# Interface edits in a minibinder against a VbhA domain protein

The target was an antitoxin VbhA domain-containing protein from Pseudomonadota, possibly a single domain of a larger chain.

Target sequence: MGKNPNPKISDEERVRRKAAIDVARGSVRFEGIILSDAVEEANRRFIEGELTGDEHIEAVKAAVGWKG

The site spanned several target helices and adjoining loops, and was engaged by a helical minibinder of 80 residues.

Starting binder sequence: SPEARRRILGAIRKILRMLKRYLRNGMNPEDEEALKLFAPNAMQNLNEEALSVVDRMFDYIKEGSREGLEEVLRELEAMV

Backbone model:
């Protein structure tokens, strides 16, 4: 794996984002949902600081096919 | 299928709980972030009607519109 290409967020923020996404994944999994690869890629980009929170929402909308 | 319907309703109910908390607690940043991270990940399960309402929810959060979010709350409540 290469190094983080976007150092604009701190290591602390990256860890906080990962924890929040892990909680969300666990919660939907409890409902019987396994997230698609496309959704997980959007989540990864958010965690690594490539996306803002609002950009993350747009990336997930695109991943589920919503053009709304 | 009955399983798919159950998953849709479960996802909607979870969003409802988080939105109610957000509105009750004064729309604070912590509740906002929790809702903004859970709701998109739940969208994979939602039908078209619920997706439309949740999409508007994100706009109202960005605007800070309590009135808009209360409308979303009523619409989601009607689905469960």
């Amino acid at each position: 794996m290469g190094k983080n290409p976007n150092p604009k967020i701190s290591d602390e923020e990256r860890v906080r984002r990962k924890a929040a996404i892990d909680v969300a994944r666990g919660s939907v999994r409890f409902e019987g949902i396994i997230l698609s690869d496309a959704v997980e890629e959007a989540n990864r980009r958010f965690i690594e600081g490539e996306l803002t929170g609002d950009e993350h929402i747009e990336a997930v909308k695109a991943a589920v096919g919503w053009k709304g | 299928s009955p399983e798919a319907r159950r998953r849709i309703l479960g996802a909607i109910r979870k969003i409802l709980r988080m939105l109610k908390r957000y509105l009750r607690n004064g729309m604070n940043p912590e509740d906002e972030e929790a809702l903004k991270l859970f709701a998109p990940n739940a969208m994979q399960n939602l039908n078209e009607e619920a997706l439309s309402v949740v999409d508007r929810m994100f706009d109202y959060i960005k605007e800070g519109s309590r009135e808009g979010l209360e409308e979303v709350l009523r619409e989601l409540e009607a689905m469960v």

Binder helix 2 lay against a largely nonpolar surface that included target V28, L35, F46 and V60. Helix 3 met target I57, K61 and W66, while helix 1 reached target S27 and G32. All structures and binding effects described here were computed, not measured.

Each design was compared with the working design, the best so far, which was initially the starting sequence. Residues belong to the binder unless labelled as the target's.

## 1. Q44W+S52Y

Q44 in helix 2 hydrogen-bonded to target S36 and the I34 and S36 backbone, and touched target L35. S52 in helix 3 touched target W66. Within the binder, Q44W+S52Y greatly decreased predicted affinity. Y52 kept its partner, but W44 left the loop for target V64, suggesting that the lost hydrogen bonds were costly.

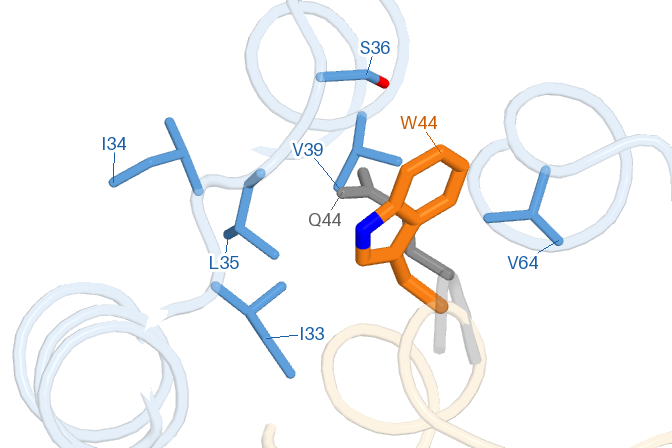
Q44W beside target I34, L35, S36 and V64, with the old side chain gray, the new one orange and target residues blue. Each close-up shows one of several predicted models, with close polar atoms joined by dashes; only those that persist from model to model count as bonds in the text.

## 2. K14G+S52F

K14 in helix 1 hydrogen-bonded to target S27, and S52 lay against target W66. Upon K14G+S52F, the complex was predicted to form about as readily. G14 made no lasting contact, and F52 touched target W66 while M43 lost it. The hydrogen bond appeared dispensable, unless the edits offset each other.

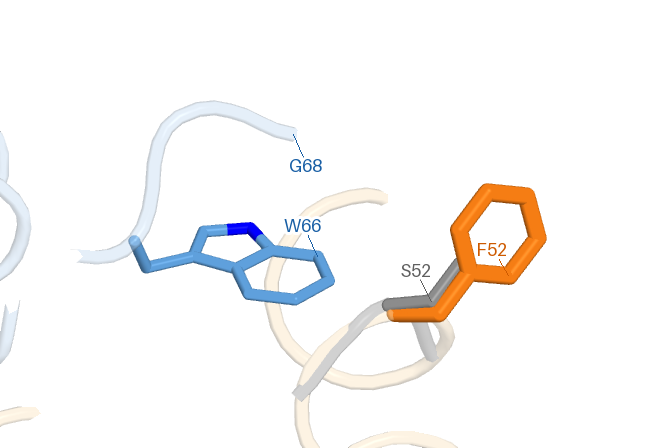
S52F beside target W66 and G68.

## 3. F58Y

F58 in helix 3 rested on target I57. With F58Y in place, predicted binding fell. Y58 touched target I57 and K61, while contacts along helix 2 shifted from target A20 to A24. The added hydroxyl may have been poorly accommodated beside a nonpolar patch.

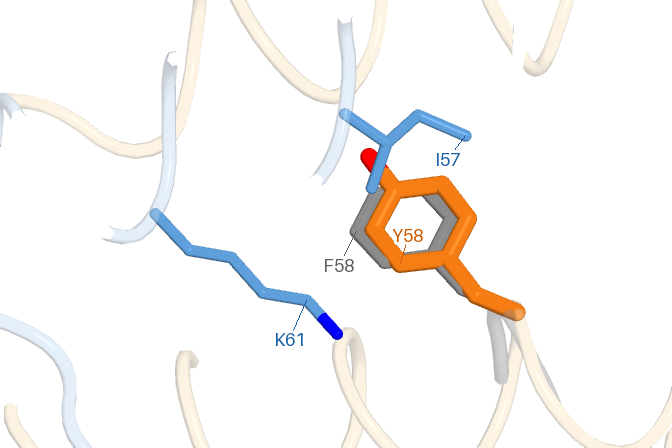
F58Y beside target I57 and K61.

## 4. N45Q

N45 in helix 2 touched target I33. The N45Q edit did not appreciably alter predicted affinity. Q45 kept that contact and R7 joined it, while Q44 lost a hydrogen bond to target S36. A longer amide apparently offered the nonpolar isoleucine little more.

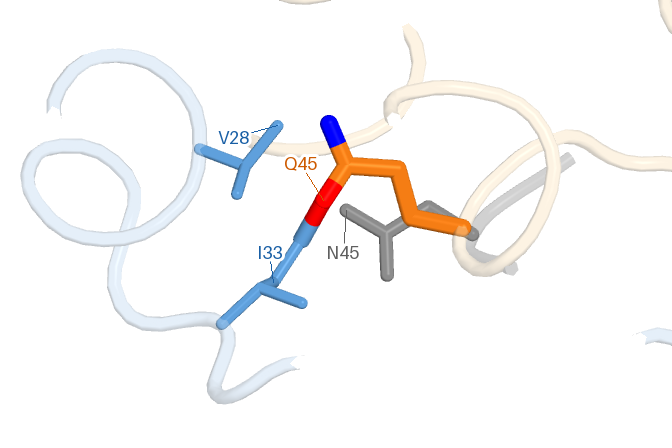
N45Q beside target V28 and I33.

## 5. K14R

K14 donated a hydrogen bond to target S27. Upon K14R, the modelled complex formed about as readily. R14 lay against target S27 and made a salt bridge with target E31, perhaps exchanging one polar interaction for another of similar worth.

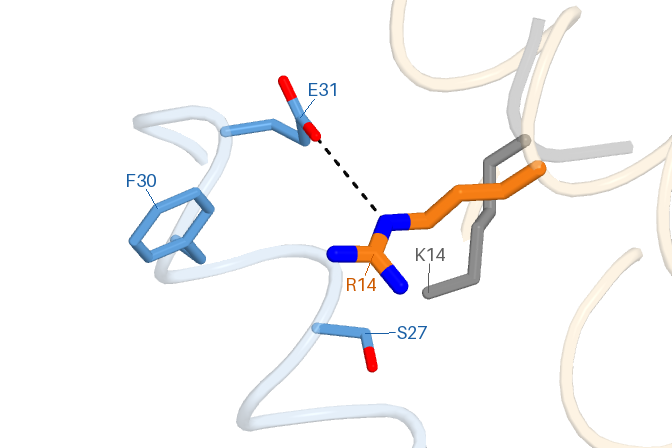
K14R beside target S27, F30 and E31.

## 6. N41E+L51V

N41 in helix 2 touched target L35 and hydrogen-bonded to target N43, while L51 in helix 3 met target W66. With N41E+L51V in place, computed binding fell. V51 kept its partner, but the binder shifted, bringing E41 to target I33 and V64. New polar contacts with target E31 came at the expense of target D54 and F46. A carboxylate, lacking the amide's donor, may have suited position 41 poorly, although neither edit was isolated.

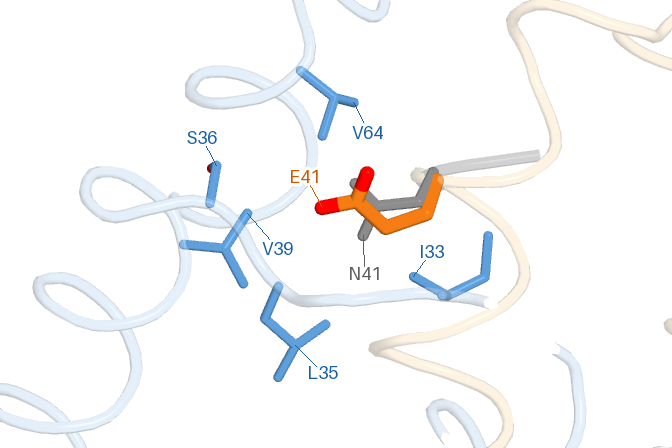
N41E near target I33, L35 and V64, with the old binder laid onto the new pose.

## 7. D55E+F58A

In helix 3, D55 formed a salt bridge with target K61 and a hydrogen bond with target W66, while F58 covered target I57. The D55E+F58A pair sharply decreased predicted affinity. E55 retained both polar interactions, but A58 scarcely reached target I57, which also lost K36. Uncovering this hydrophobic residue was a plausible cause.

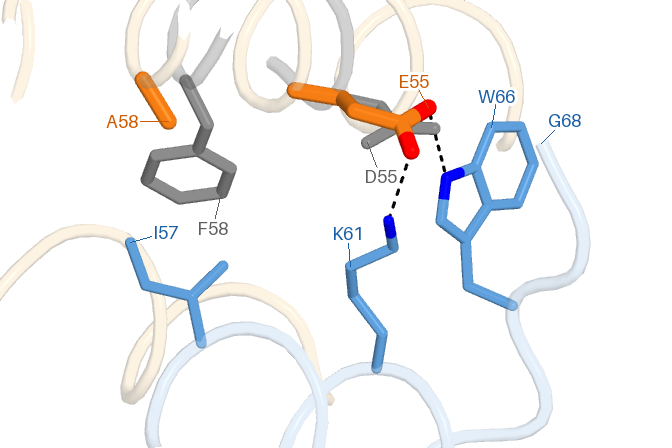
D55E+F58A beside target I57, K61 and W66.

## 8. S52A+V53L

S52 touched target W66, whereas neighbouring V53 had no consistent target contact. Upon S52A+V53L, the complex was expected to form about as readily. A52 still met the tryptophan and L53 stayed off the interface, suggesting that the serine hydroxyl contributed little.

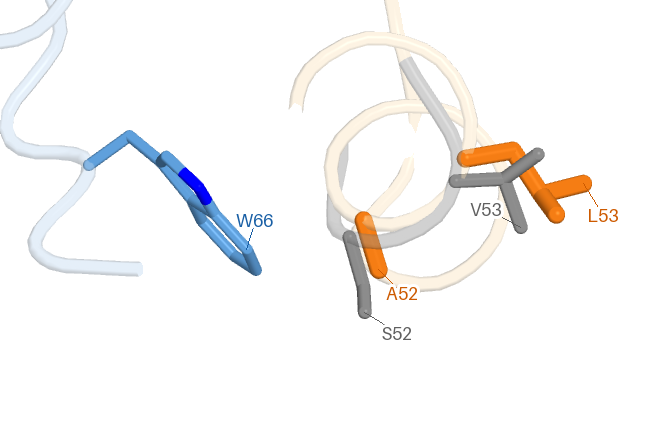
S52A+V53L with target W66.

## 9. Q44F+S52T

Q44 hydrogen-bonded to the target loop at I34 and S36, and S52 bordered target W66. With Q44F+S52T in place, predicted binding fell. F44 touched target V64 instead, T52 only grazed target W66, and E48 lost that tryptophan. As in design 1, an aromatic residue at position 44 forfeited the loop hydrogen bonds, though looser packing in helix 3 may also have mattered.

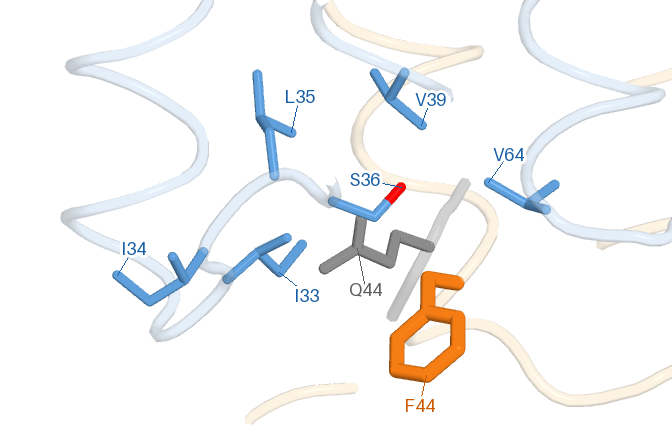
Q44F beside target I34, L35, S36 and V64.

## 10. K14Y+L51I

K14 hydrogen-bonded to target S27, and L51 rested on target W66. Together, K14Y+L51I decreased computed affinity. Y14 settled on target S27 and V28, while F38 moved from them to target V23 and A24. I51 kept target W66, but M43 lost it. Either displacement of F38 or a β-branched residue at position 51, also present in design 6, could have been responsible.

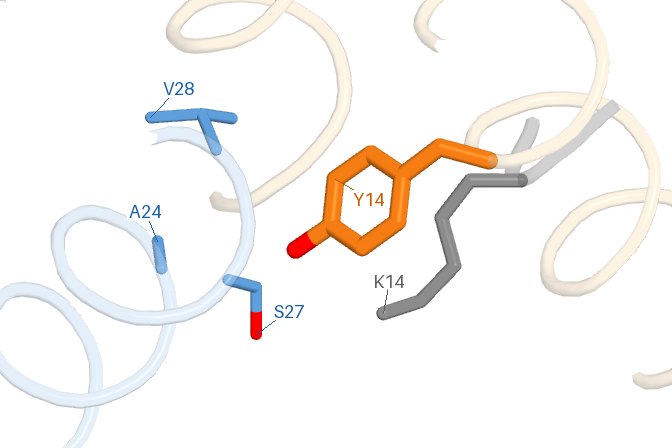
K14Y beside target A24, S27 and V28.

## 11. E48D

E48 in helix 3 lay against target W66. Upon E48D, the modelled complex formed about as readily. The shorter D48 hardly reached the ring, implying that this contact was of minor value.

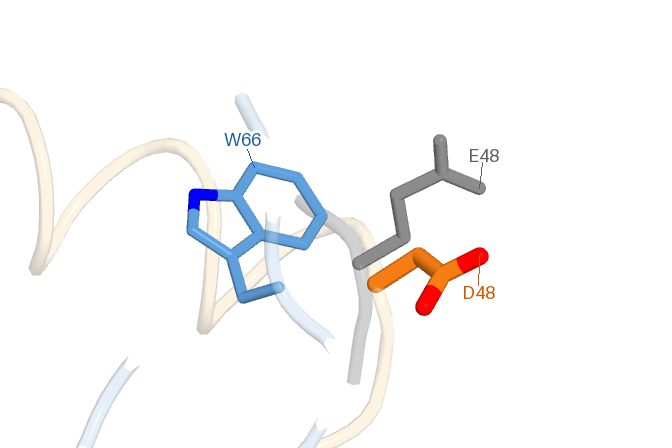
E48D beside target W66.

## 12. N41Q+D55E

N41 engaged target L35 and N43, and D55 engaged target K61 and W66. With N41Q+D55E in place, predicted binding stayed roughly level. Both longer side chains kept their partners, probably because their functional groups were unchanged. This tolerance pointed to F58A as the likelier source of the loss in design 7.

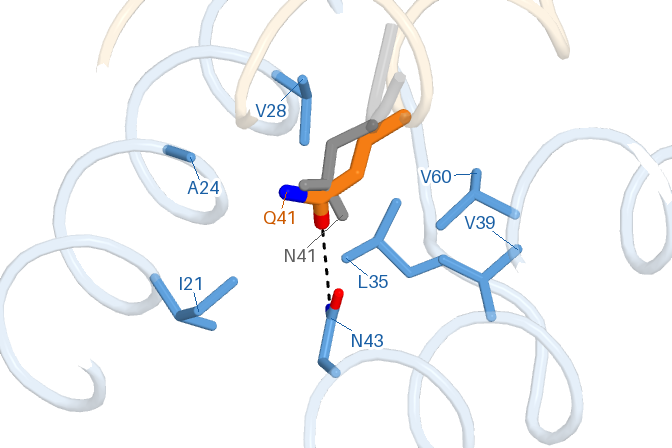
N41Q beside target V28, L35 and N43.

## 13. Q44E

Q44 touched target L35 and hydrogen-bonded to target S36 and the nearby backbone. Within the binder, Q44E increased predicted affinity, and this became the working design. E44 kept the bond to target S36 and touched target V64, giving up the other contacts. A charged acceptor may have paired more strongly with the serine hydroxyl. The aromatic replacements had therefore perhaps missed that bond more than the backbone ones.

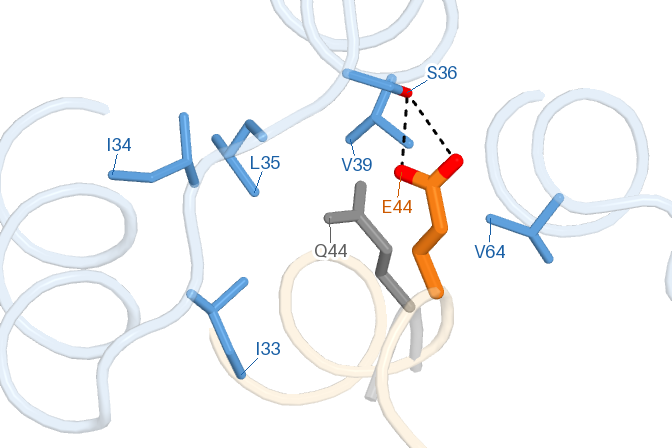
Q44E beside target I34, L35, S36 and V64.

## 14. P40A+N45A

In helix 2, P40 touched target V60 and N45 touched target I33. Upon P40A+N45A, the complex was predicted to form more readily, and both edits joined Q44E in the working design. The alanines kept those partners, while L37 gained target I21 and N41 gained target V28. Alanine favors helices and suits nonpolar neighbours, so the helix may have seated better, but neither edit could be credited alone.

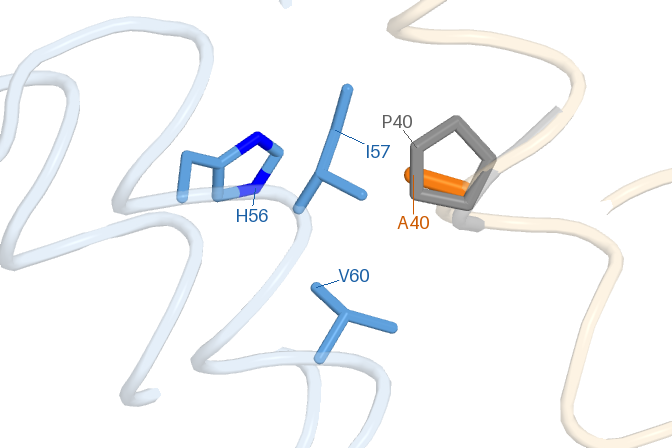
P40A beside target H56, I57 and V60.

## 15. A40R+F58L

A40 faced target V60, and F58 covered target I57. With A40R+F58L in place, computed binding fell. R40 hydrogen-bonded to target H56 and the G53 backbone and touched target I57, which L58 scarcely reached. K36 lost target D54 and I57, and L37 lost target F46. The bulky arginine may have crowded out its neighbours.

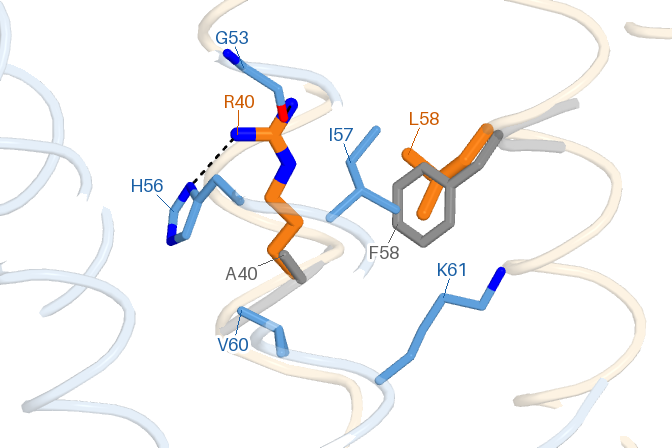
A40R+F58L beside target G53, H56, I57 and V60.

## 16. E48P+F58L

E48 bordered target W66, and F58 rested on target I57. The E48P+F58L pair left predicted affinity essentially unaltered. P48 only brushed the tryptophan, and M43 moved from it to target V60. L58 here maintained contact with target I57, so leucine seemed adequate, making A40R the likelier liability in design 15.

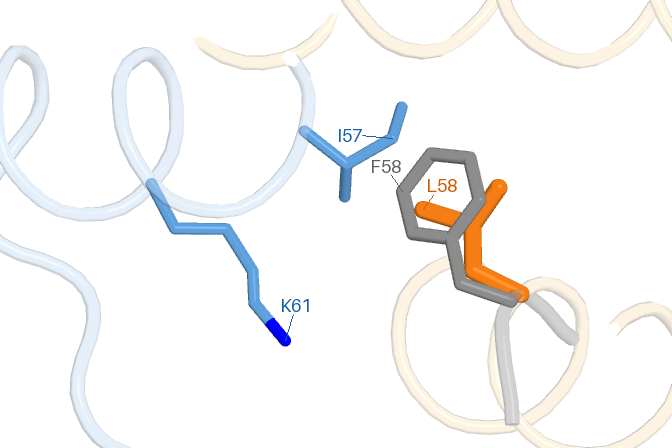
F58L beside target I57 and K61.

## 17. K36V

K36 in helix 2 formed a salt bridge with target D54 and touched target I57. Upon K36V, the modelled complex formed about as readily. V36 retained only the isoleucine contact, and L37 lost target F46. The salt bridge probably added little, as is common where water competes for the charges.

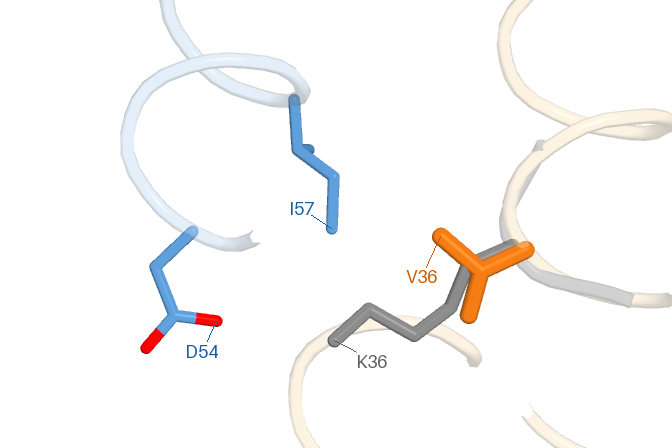
K36V beside target D54 and I57.

## 18. A42S+F58L

A42 in helix 2 lightly brushed target V28 and I33, while F58 met target I57. With A42S+F58L in place, predicted binding stayed about level. Both replacements preserved those contacts, suggesting that serine was small enough to fit and that leucine again sufficed.

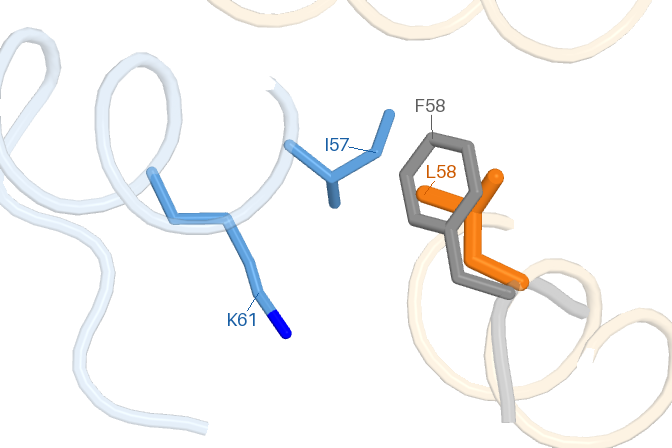
F58L with target I57 and K61.

## 19. G10K+A42L

G10 in helix 1 lay just within reach of target E31, as A42 did of target V28 and I33. The G10K+A42L pair decreased predicted affinity. K10 touched target E31 without a salt bridge, and L42 took over target V28 from F38. R7 also lost target G32 and I33. Added bulk at either position may have disrupted existing packing.

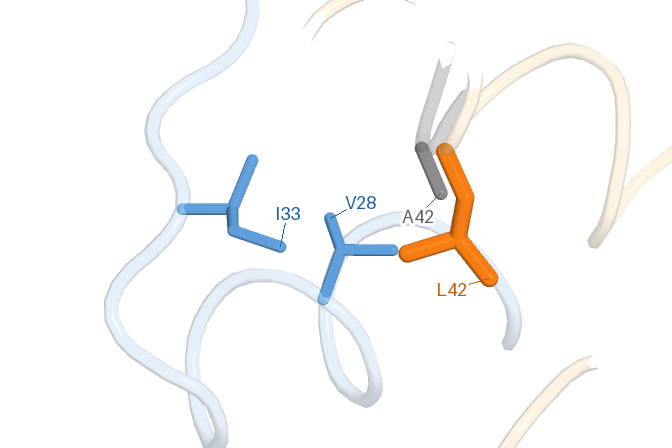
A42L beside target V28 and I33.

## The final design and the target's preferences

Design 14, carrying P40A+Q44E+N45A, was the best overall. Its predicted binding was far better than that of the starting design, and its interface was modelled with confidence.

Final binder sequence: SPEARRRILGAIRKILRMLKRYLRNGMNPEDEEALKLFAANAMEALNEEALSVVDRMFDYIKEGSREGLEEVLRELEAMV

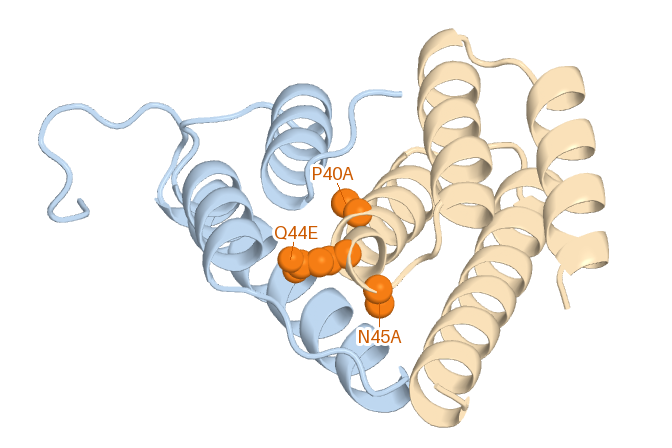
The final complex, with the target pale blue, the binder pale orange and side chains that differ from the start shown as orange spheres.

Helix 2 carried much of this interface, with L37 on target A20, I21 and F46, F38 on target S27 and V28, and E33 paired with target R16. M43 and helix 3 surrounded target W66, while D55 also held target K61.

The predictions favored glutamate at position 44 for target S36, and alanines at positions 40 and 45, tested together, against target V60 and I33. They also supported an amide at 41 for target N43, an acid at 55, leucine at 51, and phenylalanine or leucine at 58 over target I57. Positions 14, 36, 48 and 52 tolerated some variation without gain.

They disfavored tyrosine at 58 and, on the less certain evidence of paired edits, alanine at 58, aromatics at 44, glutamate at 41, tyrosine at 14, and large side chains at 10, 40 or 42. Overall, the predictions favored compact nonpolar packing with well-placed hydrogen bonds over added bulk that displaced neighbouring contacts.